Q: The target is a DUF3253 domain-containing protein from Limnobacter.

Target sequence: MNSADIDLPNAILTLLAQRRAGASICPSEVARQVGGADWRSWMEPVRQAGRQLAQEGRLRVTQKDATLDPTKPWHGAIRFRLPD

Starting nanobody, numbered sequentially: QVQLVETGGGLVQAGGSLRLSCAASGSISSINYIGWFRQAPGKEREFVATISWIVGNTYYADSVKGRFTISRDNGKNMVYLQMHSLKPEDTAIYYCAATNTFLRSRASSYAYWGQGTQVTVSS

A: Structures and binding effects here are computed, not measured, and reflect how a structure prediction model judges each interface.

Q: What does Y59F+L103F do? The binder's Tyr59, in CDR2, grazes target Asp7 and Asn10, while Leu103, in CDR3, rests against target Met1, Asp5 and Ile6.

A: The mutant is predicted to bind more weakly than the starting design. It has no reliable pose, and either substitution could be responsible.

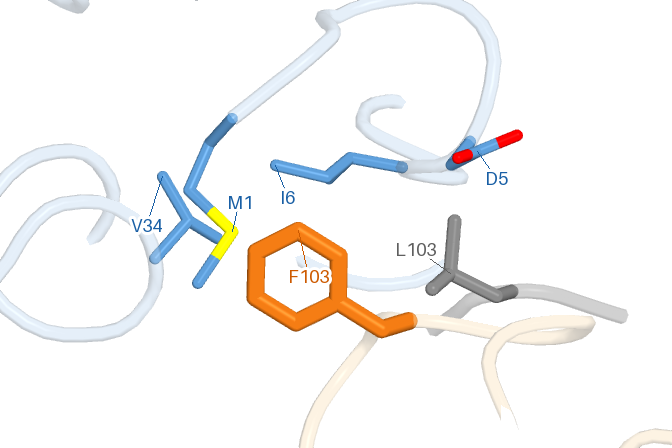
L103F near target Met1, Asp5, Ile6 and Val34, with the old side chain gray, the new one orange and target residues blue. In every panel, a dashed line is a polar contact in that particular model; a bond that most other predictions lack is treated as absent in the text.

Q: And R104H? Arg104, in CDR3, lies against target Asp7 and forms a salt bridge with it.

A: Predicted affinity decreases, and the pose is uncertain. Histidine is shorter and mostly uncharged, so it probably suits this acidic patch less well.

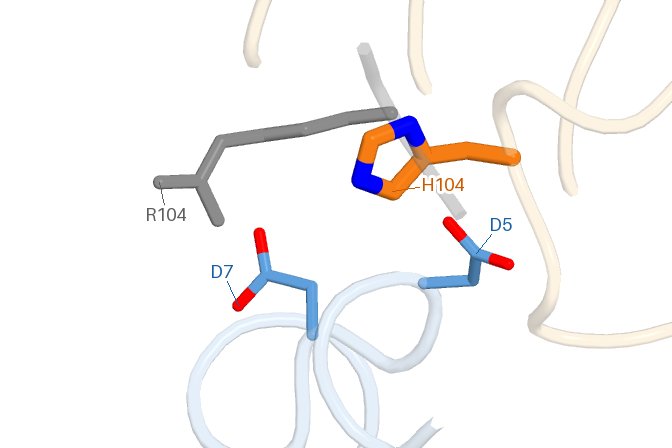
R104H beside target Asp5 and Asp7.

Q: What about S52W+R106N? Ser52, in CDR2, brushes target Asn10, and Arg106, in CDR3, makes a salt bridge to target Asp5.

A: This mutant is predicted to bind more weakly, with no dependable placement. Tryptophan may crowd the site, though its effect is not isolated.

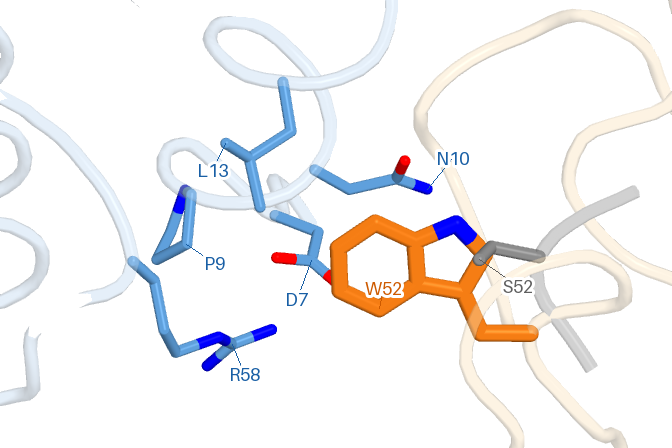
S52W near target Asp7, Pro9, Asn10, Leu13 and Arg58.

Q: How does R106Y fare, replacing that same partner of target Asp5?

A: Predicted affinity is about unchanged, so the starting design remains the running best. Tyr106 lies against Asp5 and hydrogen-bonds to it, suggesting that the charge here is dispensable.

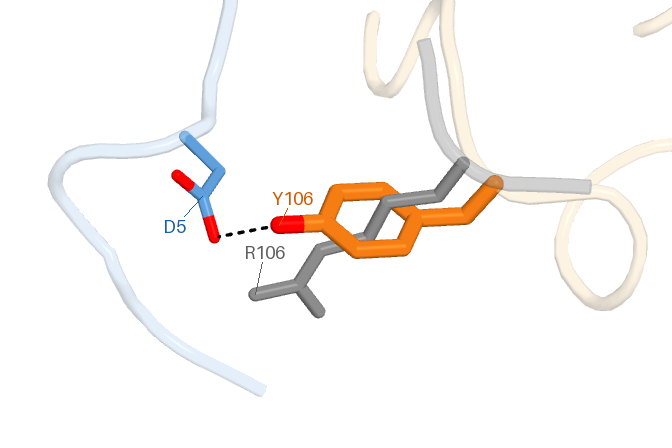
R106Y beside target Asp5.

Q: What happens with N32I? Asn32, in CDR1, has only glancing contact with target Asn10 and Thr14.

A: The mutant is predicted to bind more tightly and becomes the running best. Ile32 touches the same residues just as lightly, so the contacts do not explain the gain.

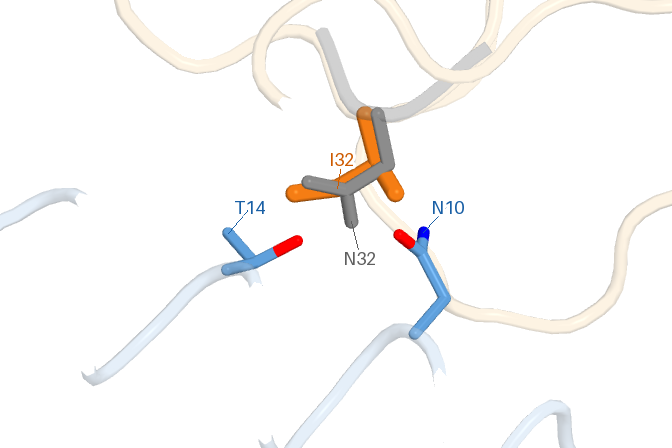
N32I near target Asn10 and Thr14.

Q: And F102N? Phe102, in CDR3, sits against Asn10, Ala11 and Thr14 of a target helix, with a backbone hydrogen bond to target Asp7.

A: Predicted affinity decreases sharply, and no convincing pose emerges. A small polar amide probably cannot replace the ring's broad nonpolar contact with the helix.

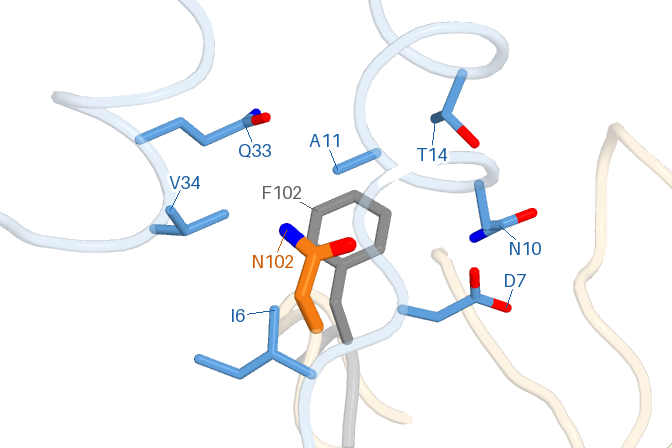
F102N among target Ile6, Asp7, Asn10, Ala11, Thr14, Gln33 and Val34.

Q: What of L103I+R106T? Leu103 contacts target Met1, Asp5 and Ile6, and Arg106 pairs with Asp5.

A: Predicted binding holds roughly level, and neither substitution is kept. Ile103 preserves leucine's contacts, while Thr106 has no lasting contact with the target. The salt bridge from 106 again looks optional.

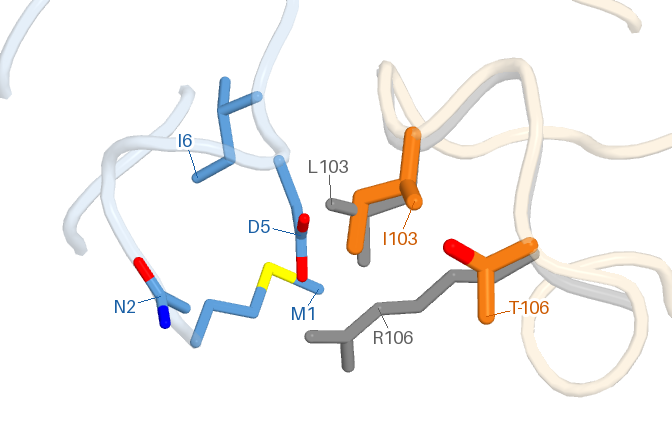
L103I+R106T near target Met1, Asn2, Asp5 and Ile6.

Q: What does F102L do where the ring meets target Asn10, Ala11 and Thr14?

A: The mutant is predicted to bind much more weakly and lacks a trustworthy pose. Leucine is nonpolar too, so phenylalanine's size and flat shape probably matter.

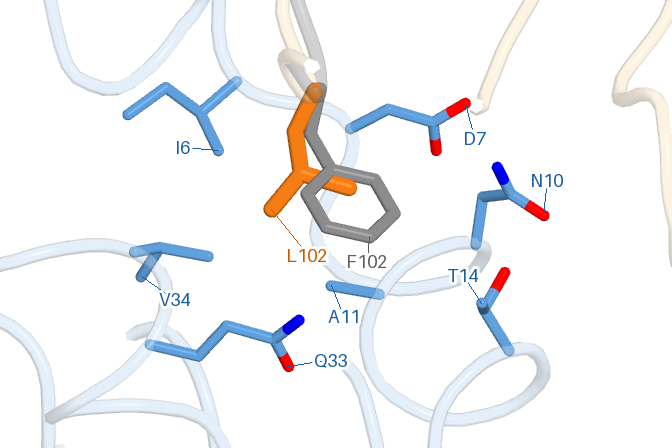
F102L, laid onto the earlier design's pose, among target Ile6, Asp7, Asn10, Ala11, Thr14, Gln33 and Val34.

Q: And L103S, at the leucine touching target Met1, Asp5 and Ile6?

A: There is a large decrease in predicted affinity, with the placement unresolved. Serine likely offers too little hydrocarbon to cover Ile6.

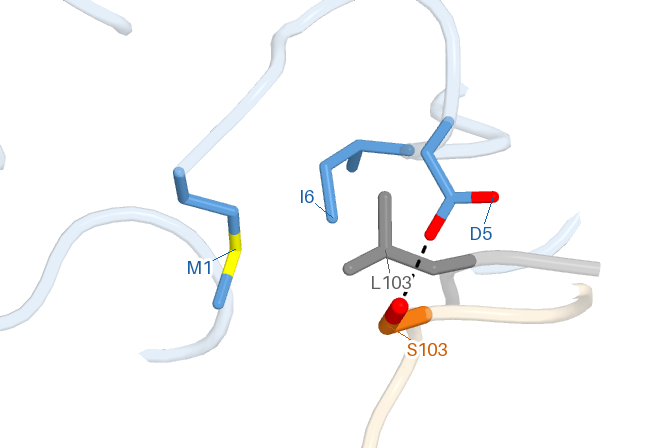
L103S near target Met1, Asp5 and Ile6.

Q: How about S52D+S105A? Ser52 skims target Asn10, and Ser105, in CDR3, makes no consistent contact.

A: Predicted affinity increases, making this the running best. Asp52 hydrogen-bonds to target Asn10 and Thr14, while Ala105 just reaches target Asp5.

The interface also shifts. Binder Ile54 meets target Thr14, Phe102 reaches target Leu15, and Asn57 trades its hydrogen bond with target Arg58 for one with Asn10. Binder Tyr33 lets go of target Asp7. A carboxylate accepting hydrogen bonds from the helix is a plausible cause, but neither substitution is isolated.

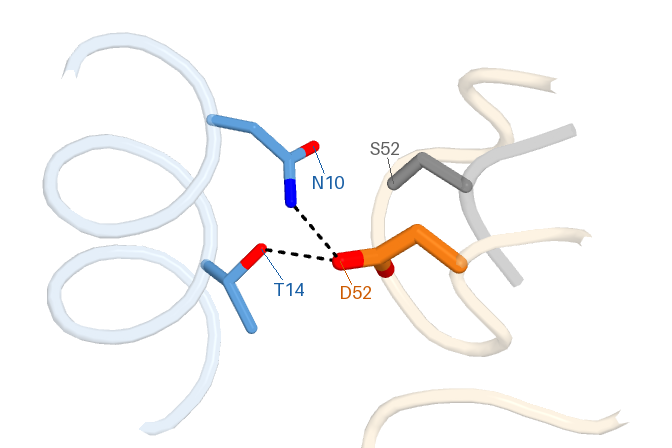
S52D beside target Asn10 and Thr14.

Q: What about V55P? Val55, in CDR2, rests on target Leu13 and Thr14.

A: The mutant is predicted to bind far more weakly, without a settled pose. Proline restricts the backbone and may bend the loop away from this nonpolar patch.

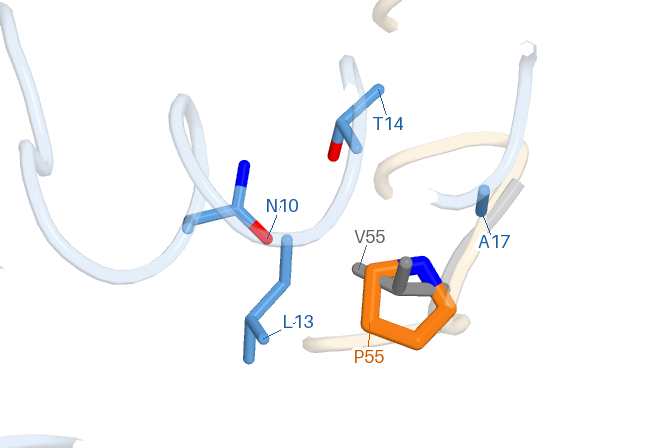
V55P, laid onto the earlier design's pose, near target Asn10, Leu13, Thr14 and Ala17.

Q: And L103R? In the running best, Leu103 lies against target Ile6.

A: This mutant is predicted to bind more tightly and takes over as the running best. Arg103 keeps the Ile6 contact and adds a salt bridge to target Asp5. Binder Arg104 and Ala105 also gain hydrogen bonds to Asp5 involving backbone atoms. Arginine's long stem probably stands in for leucine while its tip complements the acidic surroundings.

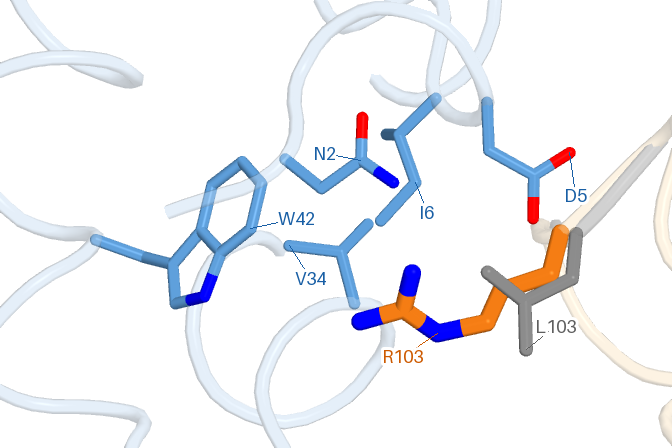
L103R near target Asn2, Asp5, Ile6, Val34 and Trp42.

Q: What does Y59F do alone? Tyr59 now touches target Asp7 and hydrogen-bonds to it.

A: Predicted affinity decreases. Phe59 contacts Asp7 and target Asn10 but cannot make the hydrogen bond. Binder Arg104 loses some of its hold on target Asp5, although the Arg106 backbone gains a bond there. The missing hydroxyl is the likely cause.

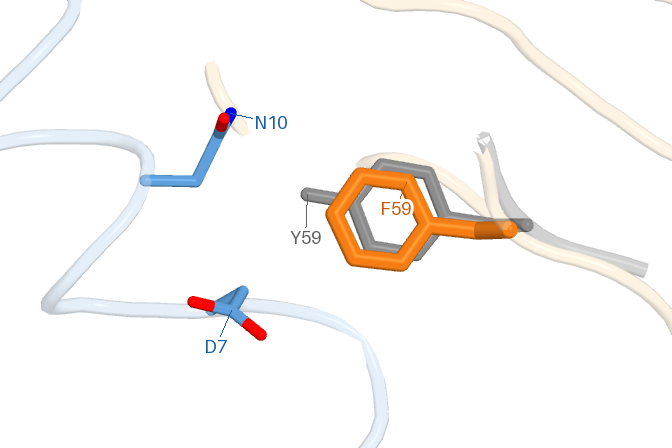
Y59F beside target Asp7 and Asn10.

Q: What about I32N+A105T? Ile32 grazes target Thr14 and Gln18, and the Ala105 backbone hydrogen-bonds to target Asp5.

A: The mutant is predicted to bind much more weakly. Yet Asn32 gains a hydrogen bond to Gln18, and Thr105 adds one to Asp5 while keeping the backbone bond, so the contacts do not account for the loss. Undoing the helpful N32I may contribute.

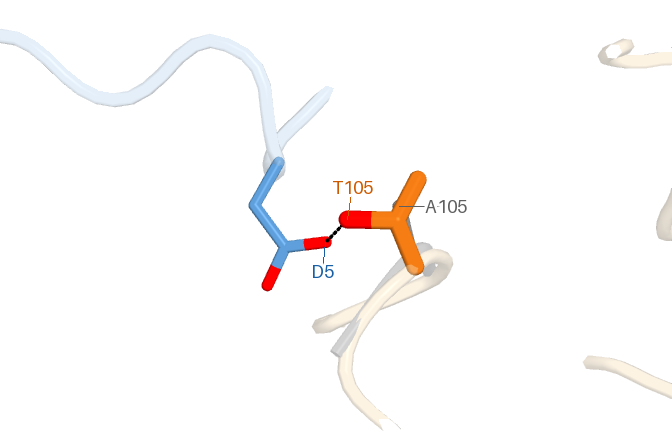
A105T beside target Asp5.

Q: And I54P+N57P+R103L? In CDR2, Ile54 touches target Thr14 and Asn57 hydrogen-bonds to target Asn10. Arg103 engages target Asp5 and Ile6.

A: Predicted affinity decreases steeply, and the pose is unreliable. The prolines may distort CDR2, and leucine gives up arginine's charge, but these effects cannot be separated.

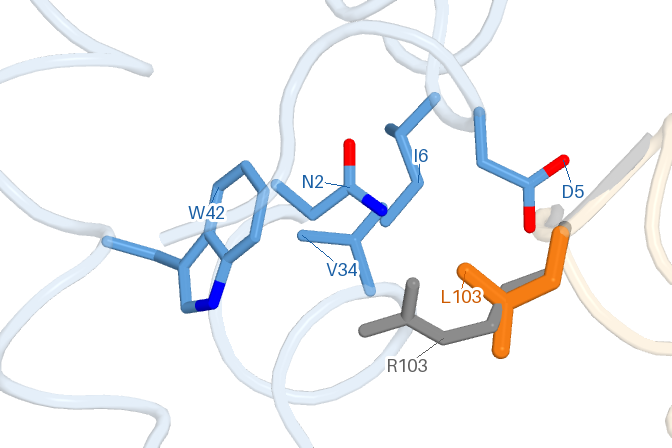
R103L, laid onto the earlier design's pose, near target Asn2, Asp5, Ile6, Val34 and Trp42.

Q: How does F102L+R103L+R106S fare? Phe102 now spans target Ala11, Thr14, Leu15, Gln33 and Val34. Both arginines form salt bridges to target Asp5, and Arg103 also touches target Ile6.

A: It is predicted to bind far more weakly. Leu102 no longer reaches Thr14 or Gln33, Leu103 retains only Ile6, and Ser106 scarcely meets Asp5. Binder Arg104 also loses hydrogen bonds to Asp5, and Asp52 sits less closely against target Asn10. The earlier single substitutions point to 102 and 103 as the likelier causes.

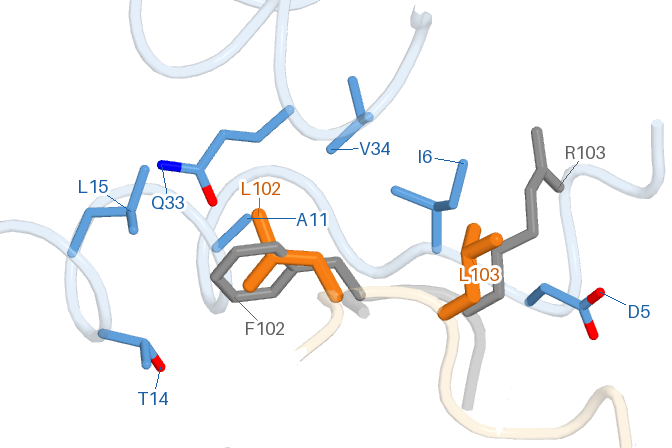
F102L+R103L among target Asp5, Ile6, Ala11, Thr14, Leu15, Gln33 and Val34.

Q: What about V55I+N57T+R104K? Val55 touches target Thr14, Asn57 hydrogen-bonds to target Asn10, and Arg104 bonds to the backbone of target Ala4 and Asp5.

A: Predicted affinity increases, and this mutant becomes the running best. Ile55 reaches target Leu13 as well as Thr14, and Thr57 keeps the Asn10 bond. Lys104 retains the Ala4 bond and the backbone pairing with Asp5. Binder Tyr33 loses its hydrogen bond to Asn10, and Asp52 eases away from that residue while staying bonded. Isoleucine's extra nonpolar contact may help, though no substitution can be credited alone.

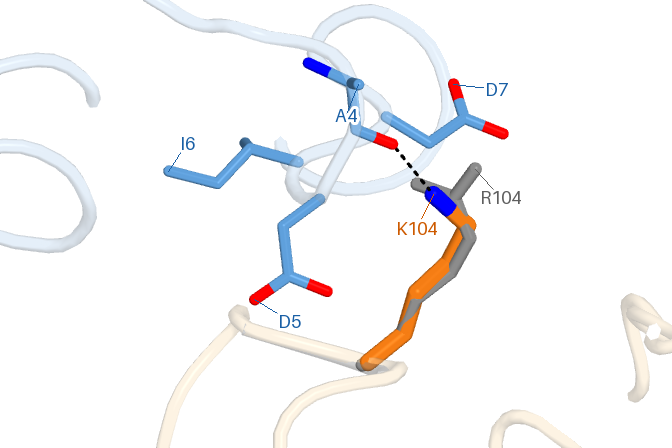
R104K near target Ala4, Asp5, Ile6 and Asp7.

Q: And K104R+R106S? Lys104 bonds to target Ala4 and Asp5, and Arg106 leans on Asp5.

A: Predicted affinity barely moves, so the running best stands. Arg104 regains its additional contacts with Asp5, while Ser106 only brushes it. Either long basic residue seems to serve at 104, and 106 appears to contribute little.

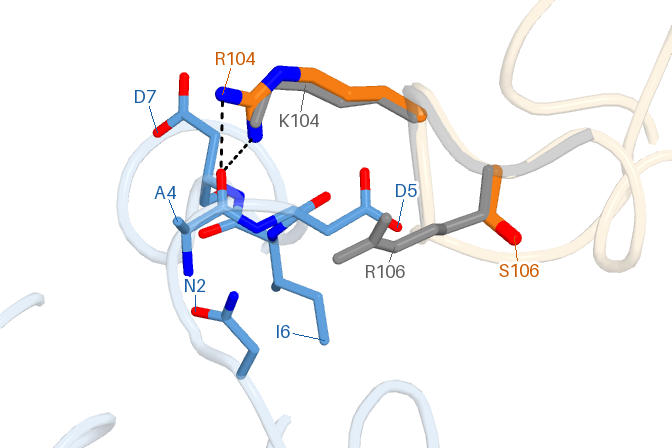
K104R+R106S near target Asn2, Ala4, Asp5, Ile6 and Asp7.

Q: Which design is best overall?

A: The one carrying N32I+S52D+V55I+N57T+L103R+R104K+S105A. It is predicted to bind far more tightly than the starting design, with a confidently modelled interface.

Final sequence: QVQLVETGGGLVQAGGSLRLSCAASGSISSIIYIGWFRQAPGKEREFVATIDWIIGTTYYADSVKGRFTISRDNGKNMVYLQMHSLKPEDTAIYYCAATNTFRKARASSYAYWGQGTQVTVSS

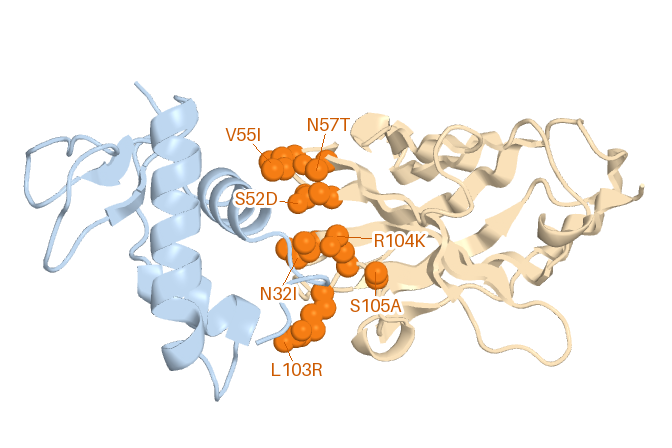
The final complex, with the target pale blue, the binder pale orange and side chains that differ from the start as orange spheres.

Q: What does this target want from a binder?

A: The predictions favor a grip on both the helix running through target Asn10 to Gln18 and the acidic loop before it.

In CDR3, they favor phenylalanine at 102, covering target Ala11, Thr14, Leu15, Gln33 and Val34. Position 103 does best with arginine, which in the final model lies on target Ile6 and bonds to the Val34 backbone rather than to Asp5. Lysine or arginine suits 104, whose backbone joins that of Ala105 in holding target Asp5. Position 106 tolerates varied side chains.

In CDR2, the favored design has hydrogen-bonding groups facing target Asn10: Asp52, Thr57 and Tyr59, whose hydroxyl also engages target Asp7. Nonpolar Ile54 and Ile55 cover the helix around target Thr14. In CDR1, isoleucine is preferred at 32, for reasons the contacts leave unclear.

The predictions disfavor smaller residues at 102, serine at 103, histidine at 104, removal of the Tyr59 hydroxyl and proline at 55. Prolines at 54 and 57 and tryptophan at 52 are also suspect, though they appear only alongside other substitutions.